Nanobody substitutions against a DUF5666 domain-containing protein

Target, a DUF5666 domain-containing protein from Planctomycetota: MPLPIAGEVEVTVTGSAPVSIHGDLYADLSVMVPGDEASTRTRVPVHVLPVGADGKHHLPGPGDRLVLRVLLGQVDGVRTPD

Starting nanobody (VHH): QVQLQESGGGLVQPGGSLRLSCAASGRTISNFAVSWFRQAPGKEREFVAVATPDGSSNFYADSVQGRFTVSRDDAKNTVYLQMNSLKPEDTAVYYCAITVGDKPLEDADYWGQGTQVTVSA

Modelled complex:
């Protein structure tokens, strides 16, 4: 299991796509945890994605580094690393 | 059923601006998210932006950050893509689309026919 059940983990995005579920927007992310040999998929609500300098949420692209906050096995927050 | 028609494309110099329109007919689109995609020759179609019904979750590809803005005019049943600070890399056919159901936005049910944007010196 590449993502923890709870806590923060820094990842590198390897792929992303926007998805609609019951009319709500999500980003399906493929991410690589440092030390792992394969990427892991996770789905995050668009509204938790980082806001850029223009004040808008952006779909992360390959190579982007993110810190995922995981609670009960689900991502409930995203930020950029310090 | 809904019909989508893009307009507003054209030839523009680097640094210039264009506003694309996505006009819908046959059905009110005020409750649907409307997406913009683009496809350059020899490349896969890529997500650009999505305008949500209330505007609270408008969402953009990283490549257009700070340069493109989506908006809606529900009275005209139309969505806009304002493109500023255009670069040659923005050259593509731009499509608007609506996705119904639980699936990736790129698997849209309704597509416009596209409008060409060319950014060239």
């Amino acid at each position: 299991m590449p993502l923890p059940i709870a806590g923060e983990v820094e990842v590198t995005v390897t792929g992303s796509a926007p998805v609609s579920i019951h009319g709500d927007l999500y980003a399906d992310l493929s991410v690589m945890v440092p030390g792992d040999e394969a990427s892991t998929r996770t789905r995050v609500p668009v509204h938790v994605l980082p806001v850029g300098a223009d004040g808008k949420h952006h779909l992360p692209g390959p190579g982007d580094r993110l810190v995922l906050r995981v609670l009960l096995g689900q991502v409930d927050g995203v930020r950029t690393p310090d | 059923q809904v019909q989508l028609q893009e307009s507003g494309g054209g030839l523009v110099q680097p640094g210039g601006s264009l506003r694309l329109s996505c006009a819908a007919s046959g059905r009110t689109i005020s409750n649907f998210a409307v997406s913009w995609f683009r496809q350059a020759p020899g490349k896969e179609r890529e997500f650009v932006a999505v305008a949500t019904p209330d505007g609270s979750s408008n969402f953009y590809a990283d490549s257009v950050q700070g340069r493109f803005t989506v908006s809606r005019d529900d009275a005209k049943n139309t969505v806009y893509l304002q493109m500023n600070s255009l670069k040659p890399e923005d050259t593509a056919v731009y499509y608007c689309a609506i996705t119904v159901g639980d699936k990736p936005l790129e698997d849209a049910d309704y597509w416009g026919q596209g409008t060409q944007v060319t950014v060239s010196a």

The site on the target comprised a strand running through Pro18 and Ser20, the following turn at His22, a nonpolar surface around Leu25 and Val46, and a loop from Leu49 to Leu59. In the starting nanobody, CDR3 paired with the strand through the backbones of Lys103 and Leu105. CDR2 covered the nonpolar surface with Val50, Thr52 and Phe59, and framework residues including Tyr60, Gln65 and Thr69 met the loop.

Residues are numbered sequentially along each chain, not by an antibody scheme. Each variant carried substitutions in the nanobody and was built from, and compared with, the baseline, meaning the best design up to that point. All structures and effects on binding were computed, not measured.

Variant 1. Ser57→Thr, Phe59→Asp and Pro104→Tyr together were strongly disfavored by the calculation. In the baseline, nanobody Phe59 had rested against target Val46, Leu49, His57, His58 and Leu59, whereas Ser57 and Pro104 had only grazed the target. The variant could not be placed reliably, so its contacts were unknown. Burying a carboxylate where a phenyl ring had been was a plausible cause, although this variant did not separate the three changes. The starting design remained the baseline.

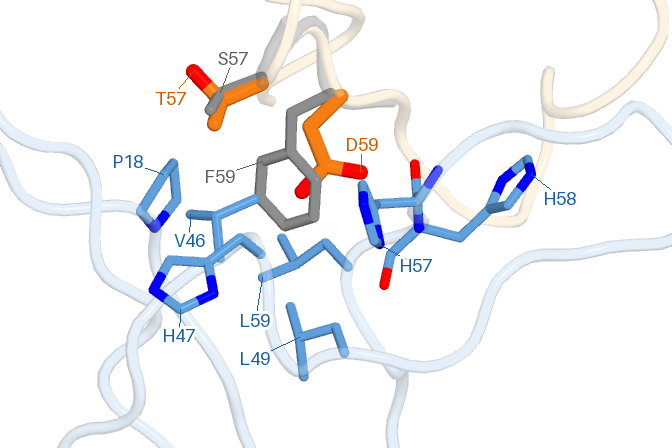
Phe59→Asp and Ser57→Thr overlaid on the earlier design's pose, with old side chains in gray, new ones in orange, and target residues including Val46, Leu49, His57 and Leu59 in blue. In every panel, a dashed line is a polar contact in that particular model; the discussion ignores those that don't recur across predictions.

Variant 2. With Ala33→Ile in CDR1, the nanobody was predicted to bind more tightly. Alanine had made no consistent contact, but isoleucine reached target Gly23 and Leu25, and nanobody Tyr60 also gained packing against target His58. The larger aliphatic side chain probably filled space beside target Leu25 that a methyl group had left open. This variant became the baseline.

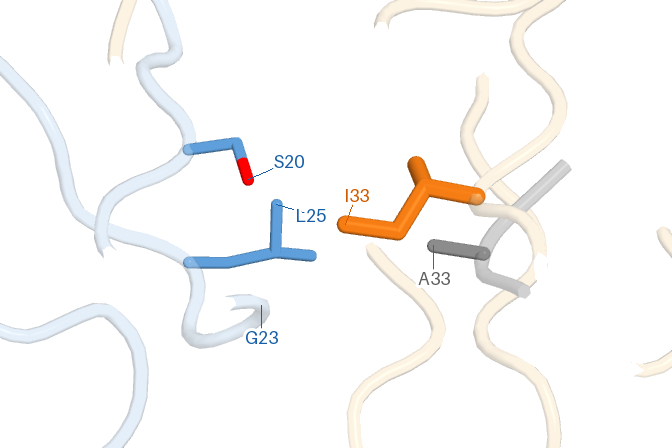
Ala33→Ile with target Ser20, Gly23 and Leu25.

Variant 3. The combination of Ile33→Leu, Ser57→Gly and Asp102→Gly was far inferior by the score and was discarded. Nanobody Asp102 had lain against target Ile21 and His22, hydrogen bonding to both the backbone and the side chain of the histidine. Nanobody Ile33 had covered target Gly23 and Leu25, the latter also lightly touched by nanobody Ser57. No dependable model of the new complex emerged. Glycine removed the aspartate's hydrogen-bonding group and may have loosened both loops, but the share of each substitution was unresolved.

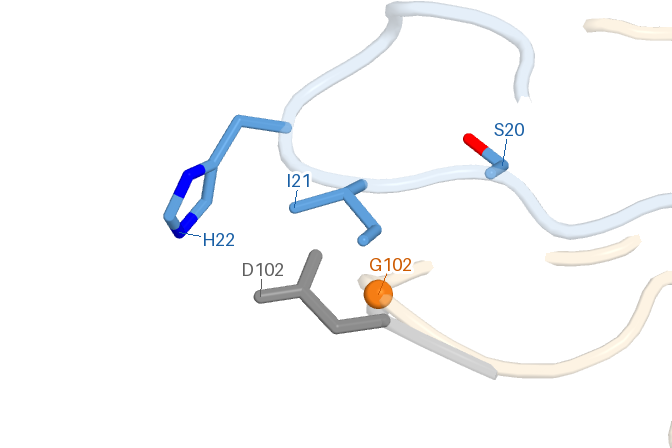
Asp102→Gly with target Ser20, Ile21 and His22.

Variant 4. Phe59→Tyr alone gave a nanobody predicted to bind much more weakly. The phenyl ring had been surrounded by target Pro18, Val46, Leu49, His57, His58 and Leu59, and with tyrosine the calculation found no convincing binding mode. Since the only addition was a hydroxyl, this pocket appeared to lack either the room or a hydrogen-bond partner for a polar group. Intolerance of polarity would also fit the aspartate in variant 1. The baseline kept phenylalanine.

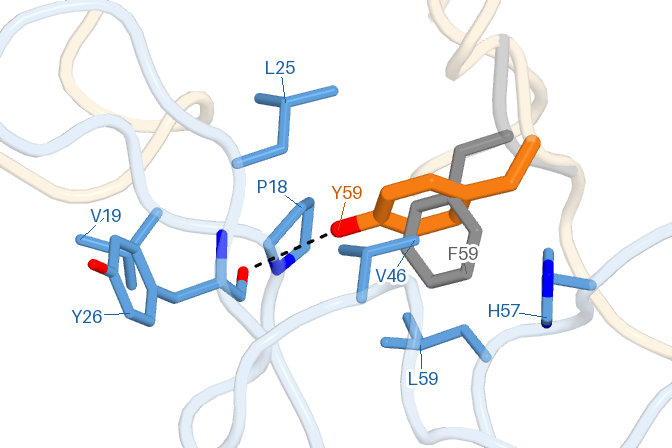
Phe59→Tyr among target residues including Pro18, Leu25, Val46, His57 and Leu59.

Variant 5. Ile33→Thr, Asp102→Val and Pro104→Glu were jointly computed to be highly unfavorable, and none was retained. The variant's position on the target was uncertain, leaving only the old contacts as a guide. Threonine offered less nonpolar surface to target Gly23 and Leu25, and valine could not reproduce the aspartate's hydrogen bonds to target His22. Glutamate put a charge where proline had brushed target Pro18 and Val19. Any of these could have contributed.

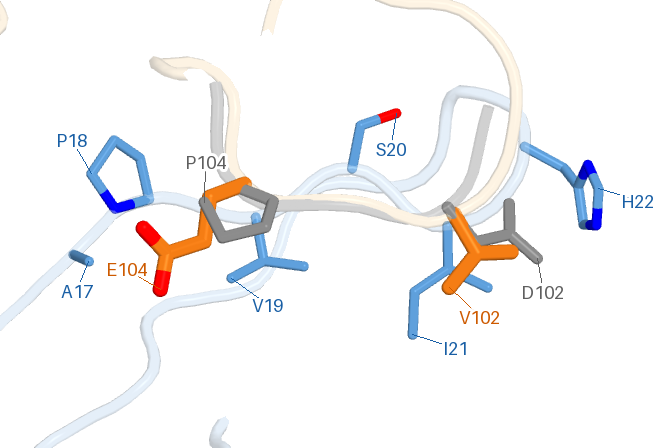
Asp102→Val and Pro104→Glu beside the target segment from Ala17 to His22.

Variant 6. Lys103→Ile in CDR3 was disfavored by the calculation, leaving the baseline unchanged. Both residues made the same main-chain hydrogen bond with target Ser20. Elsewhere, nanobody Phe59 lost its packing against target Pro18, but the contacts at the substituted position did not explain the result.

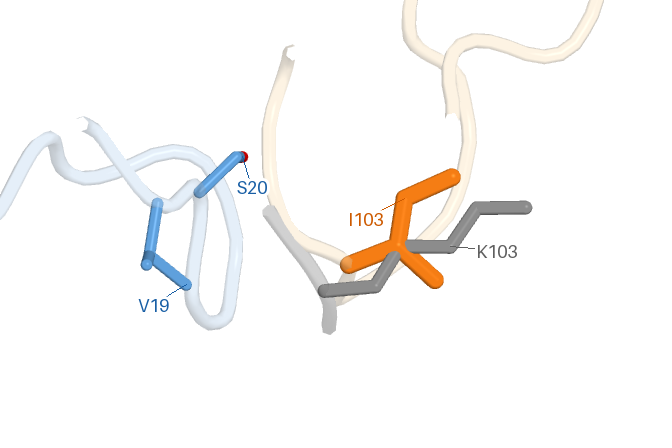
Lys103→Ile with target Val19 and Ser20.

Variant 7. The Lys103→Val variant was predicted to bind more weakly, and lysine stayed. The backbone hydrogen bond to target Ser20 again survived, so the contacts offered no explanation. Taken with variant 6, this suggested that a flexible, charged side chain suited the position better than a β-branched hydrophobic one, perhaps through solvation or longer-range electrostatics.

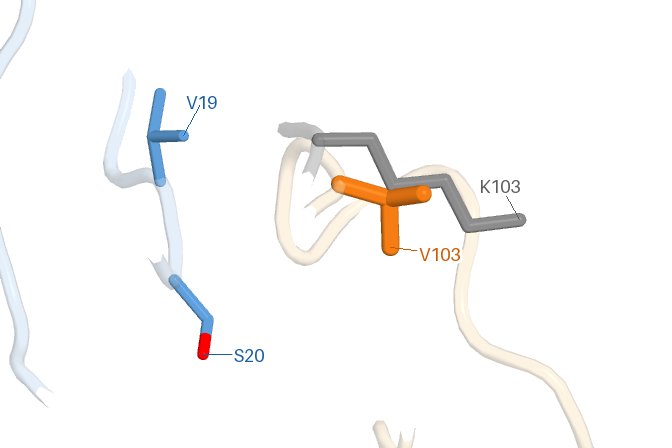
Lys103→Val with target Val19 and Ser20.

Variant 8. Combining Ile33→Leu, Lys103→Val and Pro104→Glu produced a design far inferior by the score, which was set aside. In the baseline, the isoleucine had packed against target Gly23 and Leu25, the lysine had paired with the backbone of target Ser20, and the proline had skimmed target Pro18 and Val19. No trustworthy arrangement was obtained for the variant. Lys103→Val alone had cost less, which suggested an added penalty from the leucine, the glutamate or both.

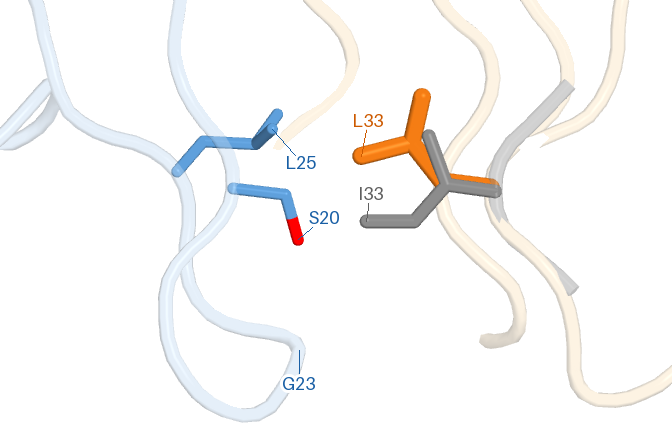
Ile33→Leu overlaid on the earlier design's pose, with target Ser20, Gly23 and Leu25.

Variant 9. Pro104→Tyr alone was favored by the calculation. Proline had made only marginal contact with target Pro18 and Val19. Tyrosine lay across target Ala17, Val19 and Asp28 and hydrogen bonded to target Asp28 and Arg41. It seemed to suit this mixed surface because its ring could cover the nonpolar residues while its hydroxyl reached the charged pair. The result also pointed to the CDR2 substitutions as the likelier problem in variant 1. Tyr104 joined Ile33 in the baseline.

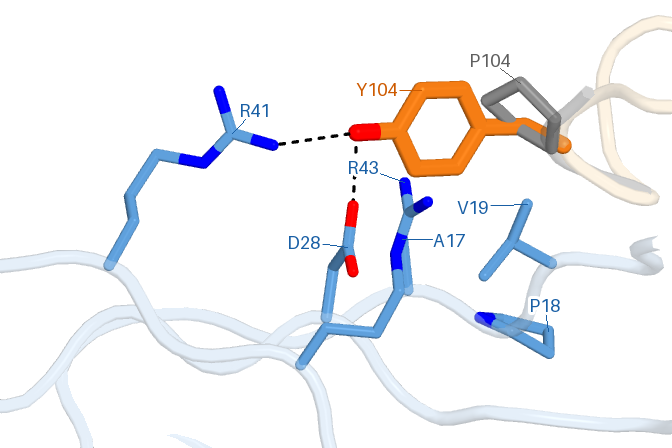
Pro104→Tyr with target Ala17, Pro18, Val19, Asp28, Arg41 and Arg43.

Variant 10. Ile33→Val, Ser57→Gly and Tyr104→Val were computed to be unfavorable as a set and were not kept. Nanobody positions 33 and 57 touched the target only lightly in both models. The clearest change was at position 104, where valine merely grazed target Ala17, Pro18 and Val19 and the hydrogen bonds to target Asp28 and Arg41 were gone. That loss may have outweighed a new hydrogen bond from the backbone of nanobody Ala61 to target His58, though it was not tested separately.

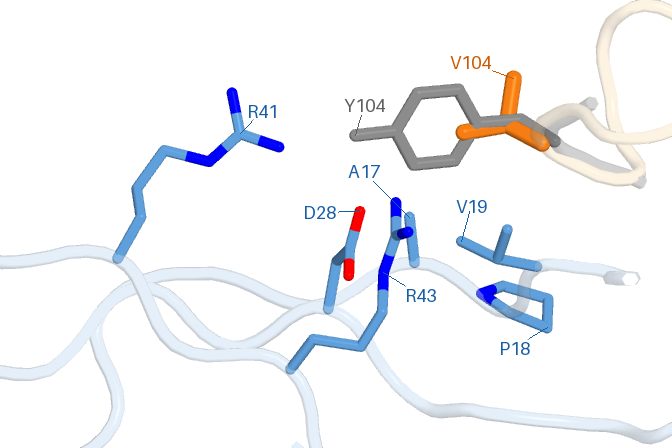
Tyr104→Val with target residues including Ala17, Val19, Asp28 and Arg41.

Variant 11. A nanobody carrying Ile33→Leu, Lys103→Ile and Tyr104→Glu was predicted to bind much more weakly, so the baseline stood. The modelled complex was too uncertain to assign contacts. Glutamate removed the ring that had covered target Ala17 and Val19 and could have been repelled by target Asp28, while Lys103→Ile had already been unfavorable alone. Leucine at position 33, where isoleucine had lightly touched target Ser20, Gly23 and Leu25, again came with other changes, and its own effect remained unknown.

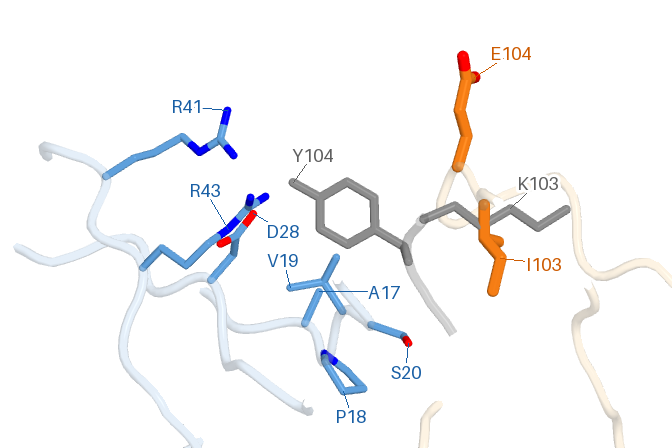
Tyr104→Glu and Lys103→Ile overlaid on the earlier design's pose, with target residues including Val19, Ser20, Asp28 and Arg41.

Variant 12. The design with Asn58→Asp, Phe59→Leu and Leu105→Val was superior by the score and became the baseline. Nanobody Leu59 kept the phenylalanine's contacts with target Leu25, Val46, His57 and Leu59, giving up target Pro18 and adding His58. Nanobody Val105 preserved the backbone hydrogen bond and packing with target Pro18 while exchanging target Leu25 for Val19. Nanobody Asp58 just reached target Val46 and His57, where asparagine had made no lasting contact. Nearby, nanobody Ser57 settled against target Val46 and the backbone of nanobody Phe68 bonded to target Lys56, although nanobody Asp62 lost a backbone bond with target Leu59. A smaller nonpolar residue at position 59 may have let this face seat better, but the gain belonged to the three substitutions together.

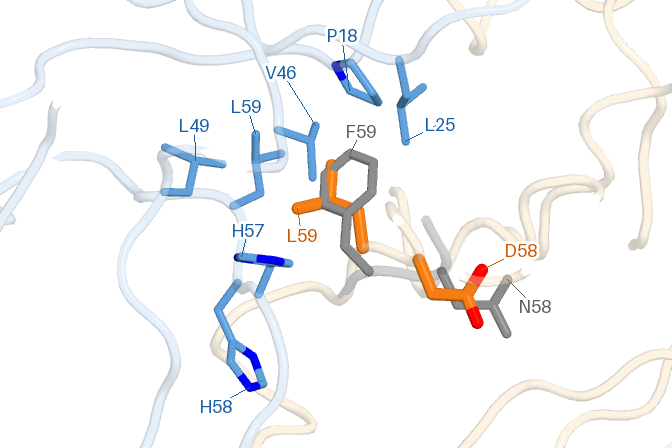
Phe59→Leu and Asn58→Asp with target residues including Leu25, Val46, His57, His58 and Leu59.

Variant 13. Asp102→Leu was computed to be unfavorable. Leucine still packed against target Ile21, but the hydrogen bonds to the backbone and side chain of target His22 disappeared. Nanobody Ile33 gained packing against target Ser20 and Gly23, evidently without making up the difference. This single change suggested that the turn needed a polar partner as well as surface contact, and aspartate was retained.

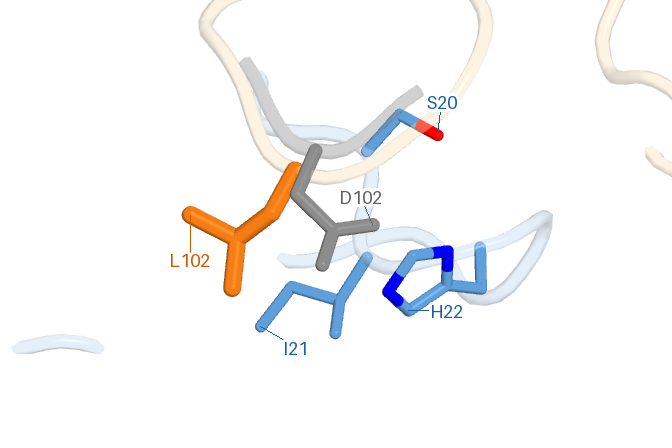
Asp102→Leu with target Ser20, Ile21 and His22.

Variant 14. The calculation disfavored the combination of Phe32→Ala, Leu59→Phe and Val100→Leu, which was dropped. Nanobody positions 32 and 100 had no regular contact with the target before or after. The restored phenylalanine traded target Leu25 for Pro18, nanobody Asp62 regained its backbone bond with target Leu59, and nanobody Asp102 packed against target His22. However, nanobody Ser57 lost its packing against target Val46, and nanobody Phe68 and Thr69 lost their hydrogen bonds to target Lys56. This partial reversal of variant 12 was consistent with a preference for leucine, though the other two substitutions could have altered the loops from within.

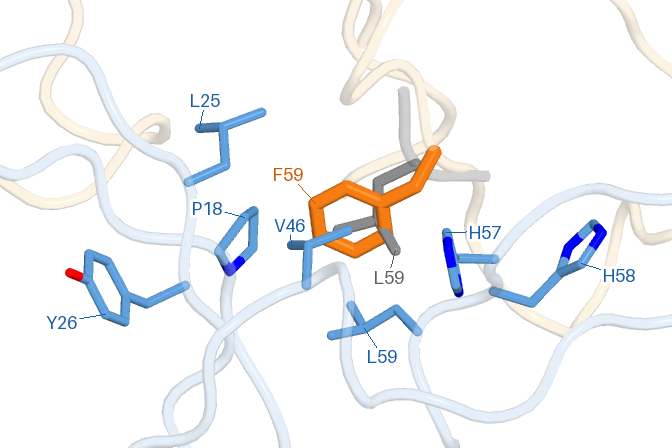
Leu59→Phe with target residues including Pro18, Leu25, Val46, His57 and His58.

Variant 15. Pro53→Leu in CDR2 was computed to be essentially neutral. Neither proline nor leucine engaged the target consistently, which fitted the lack of effect. The baseline kept proline.

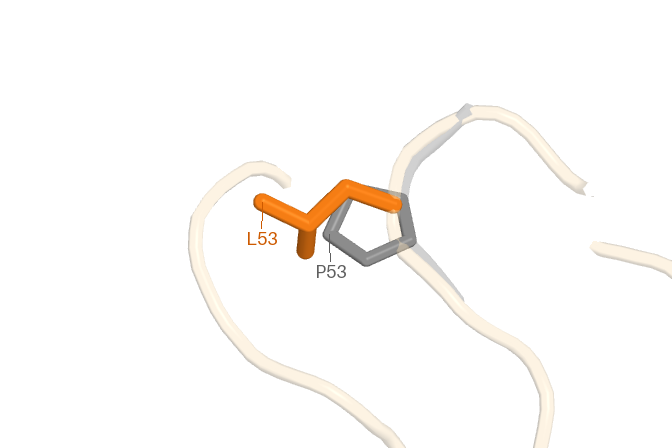
Pro53→Leu, with no target residue near enough to be drawn.

Variant 16. With Thr28→Ser, Thr52→Ser and Pro53→Leu, the nanobody was predicted to bind more tightly, and all three were kept. Nanobody position 28 made no steady contact in either form. Nanobody Ser52 only brushed target Leu25, against which threonine had packed, and nanobody Leu53 now just reached target Gly23. Nanobody Ile33 gained packing against target Ser20 and Leu25, while nanobody Leu59 lost its packing against target Leu25. The smaller serine may have allowed side chains to rearrange around that target leucine. Because Pro53→Leu alone had been neutral, the gain probably required at least one of the serines.

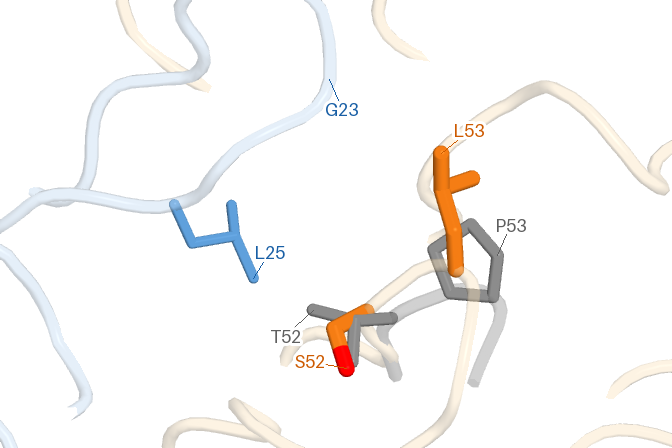
Thr52→Ser and Pro53→Leu with target Gly23 and Leu25.

Variant 16 was the best design overall. It was predicted to bind far more tightly than the starting nanobody, and its interface was modelled with confidence. It carried Thr28→Ser, Ala33→Ile, Thr52→Ser, Pro53→Leu, Asn58→Asp, Phe59→Leu, Pro104→Tyr and Leu105→Val.

Final nanobody: QVQLQESGGGLVQPGGSLRLSCAASGRSISNFIVSWFRQAPGKEREFVAVASLDGSSDLYADSVQGRFTVSRDDAKNTVYLQMNSLKPEDTAVYYCAITVGDKYVEDADYWGQGTQVTVSA

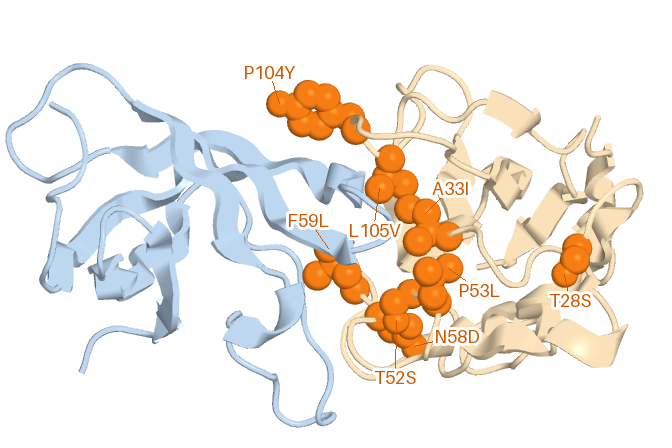
The whole final complex, with the target in pale blue, the nanobody in pale orange, and side chains that differ from the start as orange spheres.

Against this target, the predictions favored a CDR3 paired along the strand, with the backbones of nanobody positions 103 and 105 bonded to target Ser20 and Pro18. They favored aspartate at 102 to hydrogen bond with target His22, lysine over isoleucine or valine at 103, and tyrosine at 104 to cover target Ala17 and Val19 while reaching Asp28 and Arg41. Position 105 accommodated an aliphatic residue, valine in the best design.

On the nonpolar surface, the predictions favored isoleucine over alanine at nanobody position 33, which joined nanobody Val50 against target Leu25. They also favored a fully nonpolar side chain at nanobody position 59, facing target Val46 and His57 to Leu59, with leucine ahead of phenylalanine, though only in combined substitutions. The framework completed the modelled interface but was never varied: nanobody Phe47 lay against target Pro18 and Leu59, and nanobody Tyr60, Ala61, Gln65, Gly66, Phe68 and Thr69 held the target loop from Asp54 to Leu59.

The changes that the predictions most clearly argued against were a hydroxyl on the ring at nanobody position 59, a nonpolar replacement at 102, and β-branched hydrophobic residues at 103. Aspartate at 59, glutamate or valine at 104, leucine, threonine or valine at 33, and glycine or threonine at 57 appeared only in disfavored combinations, so the case against each was less certain.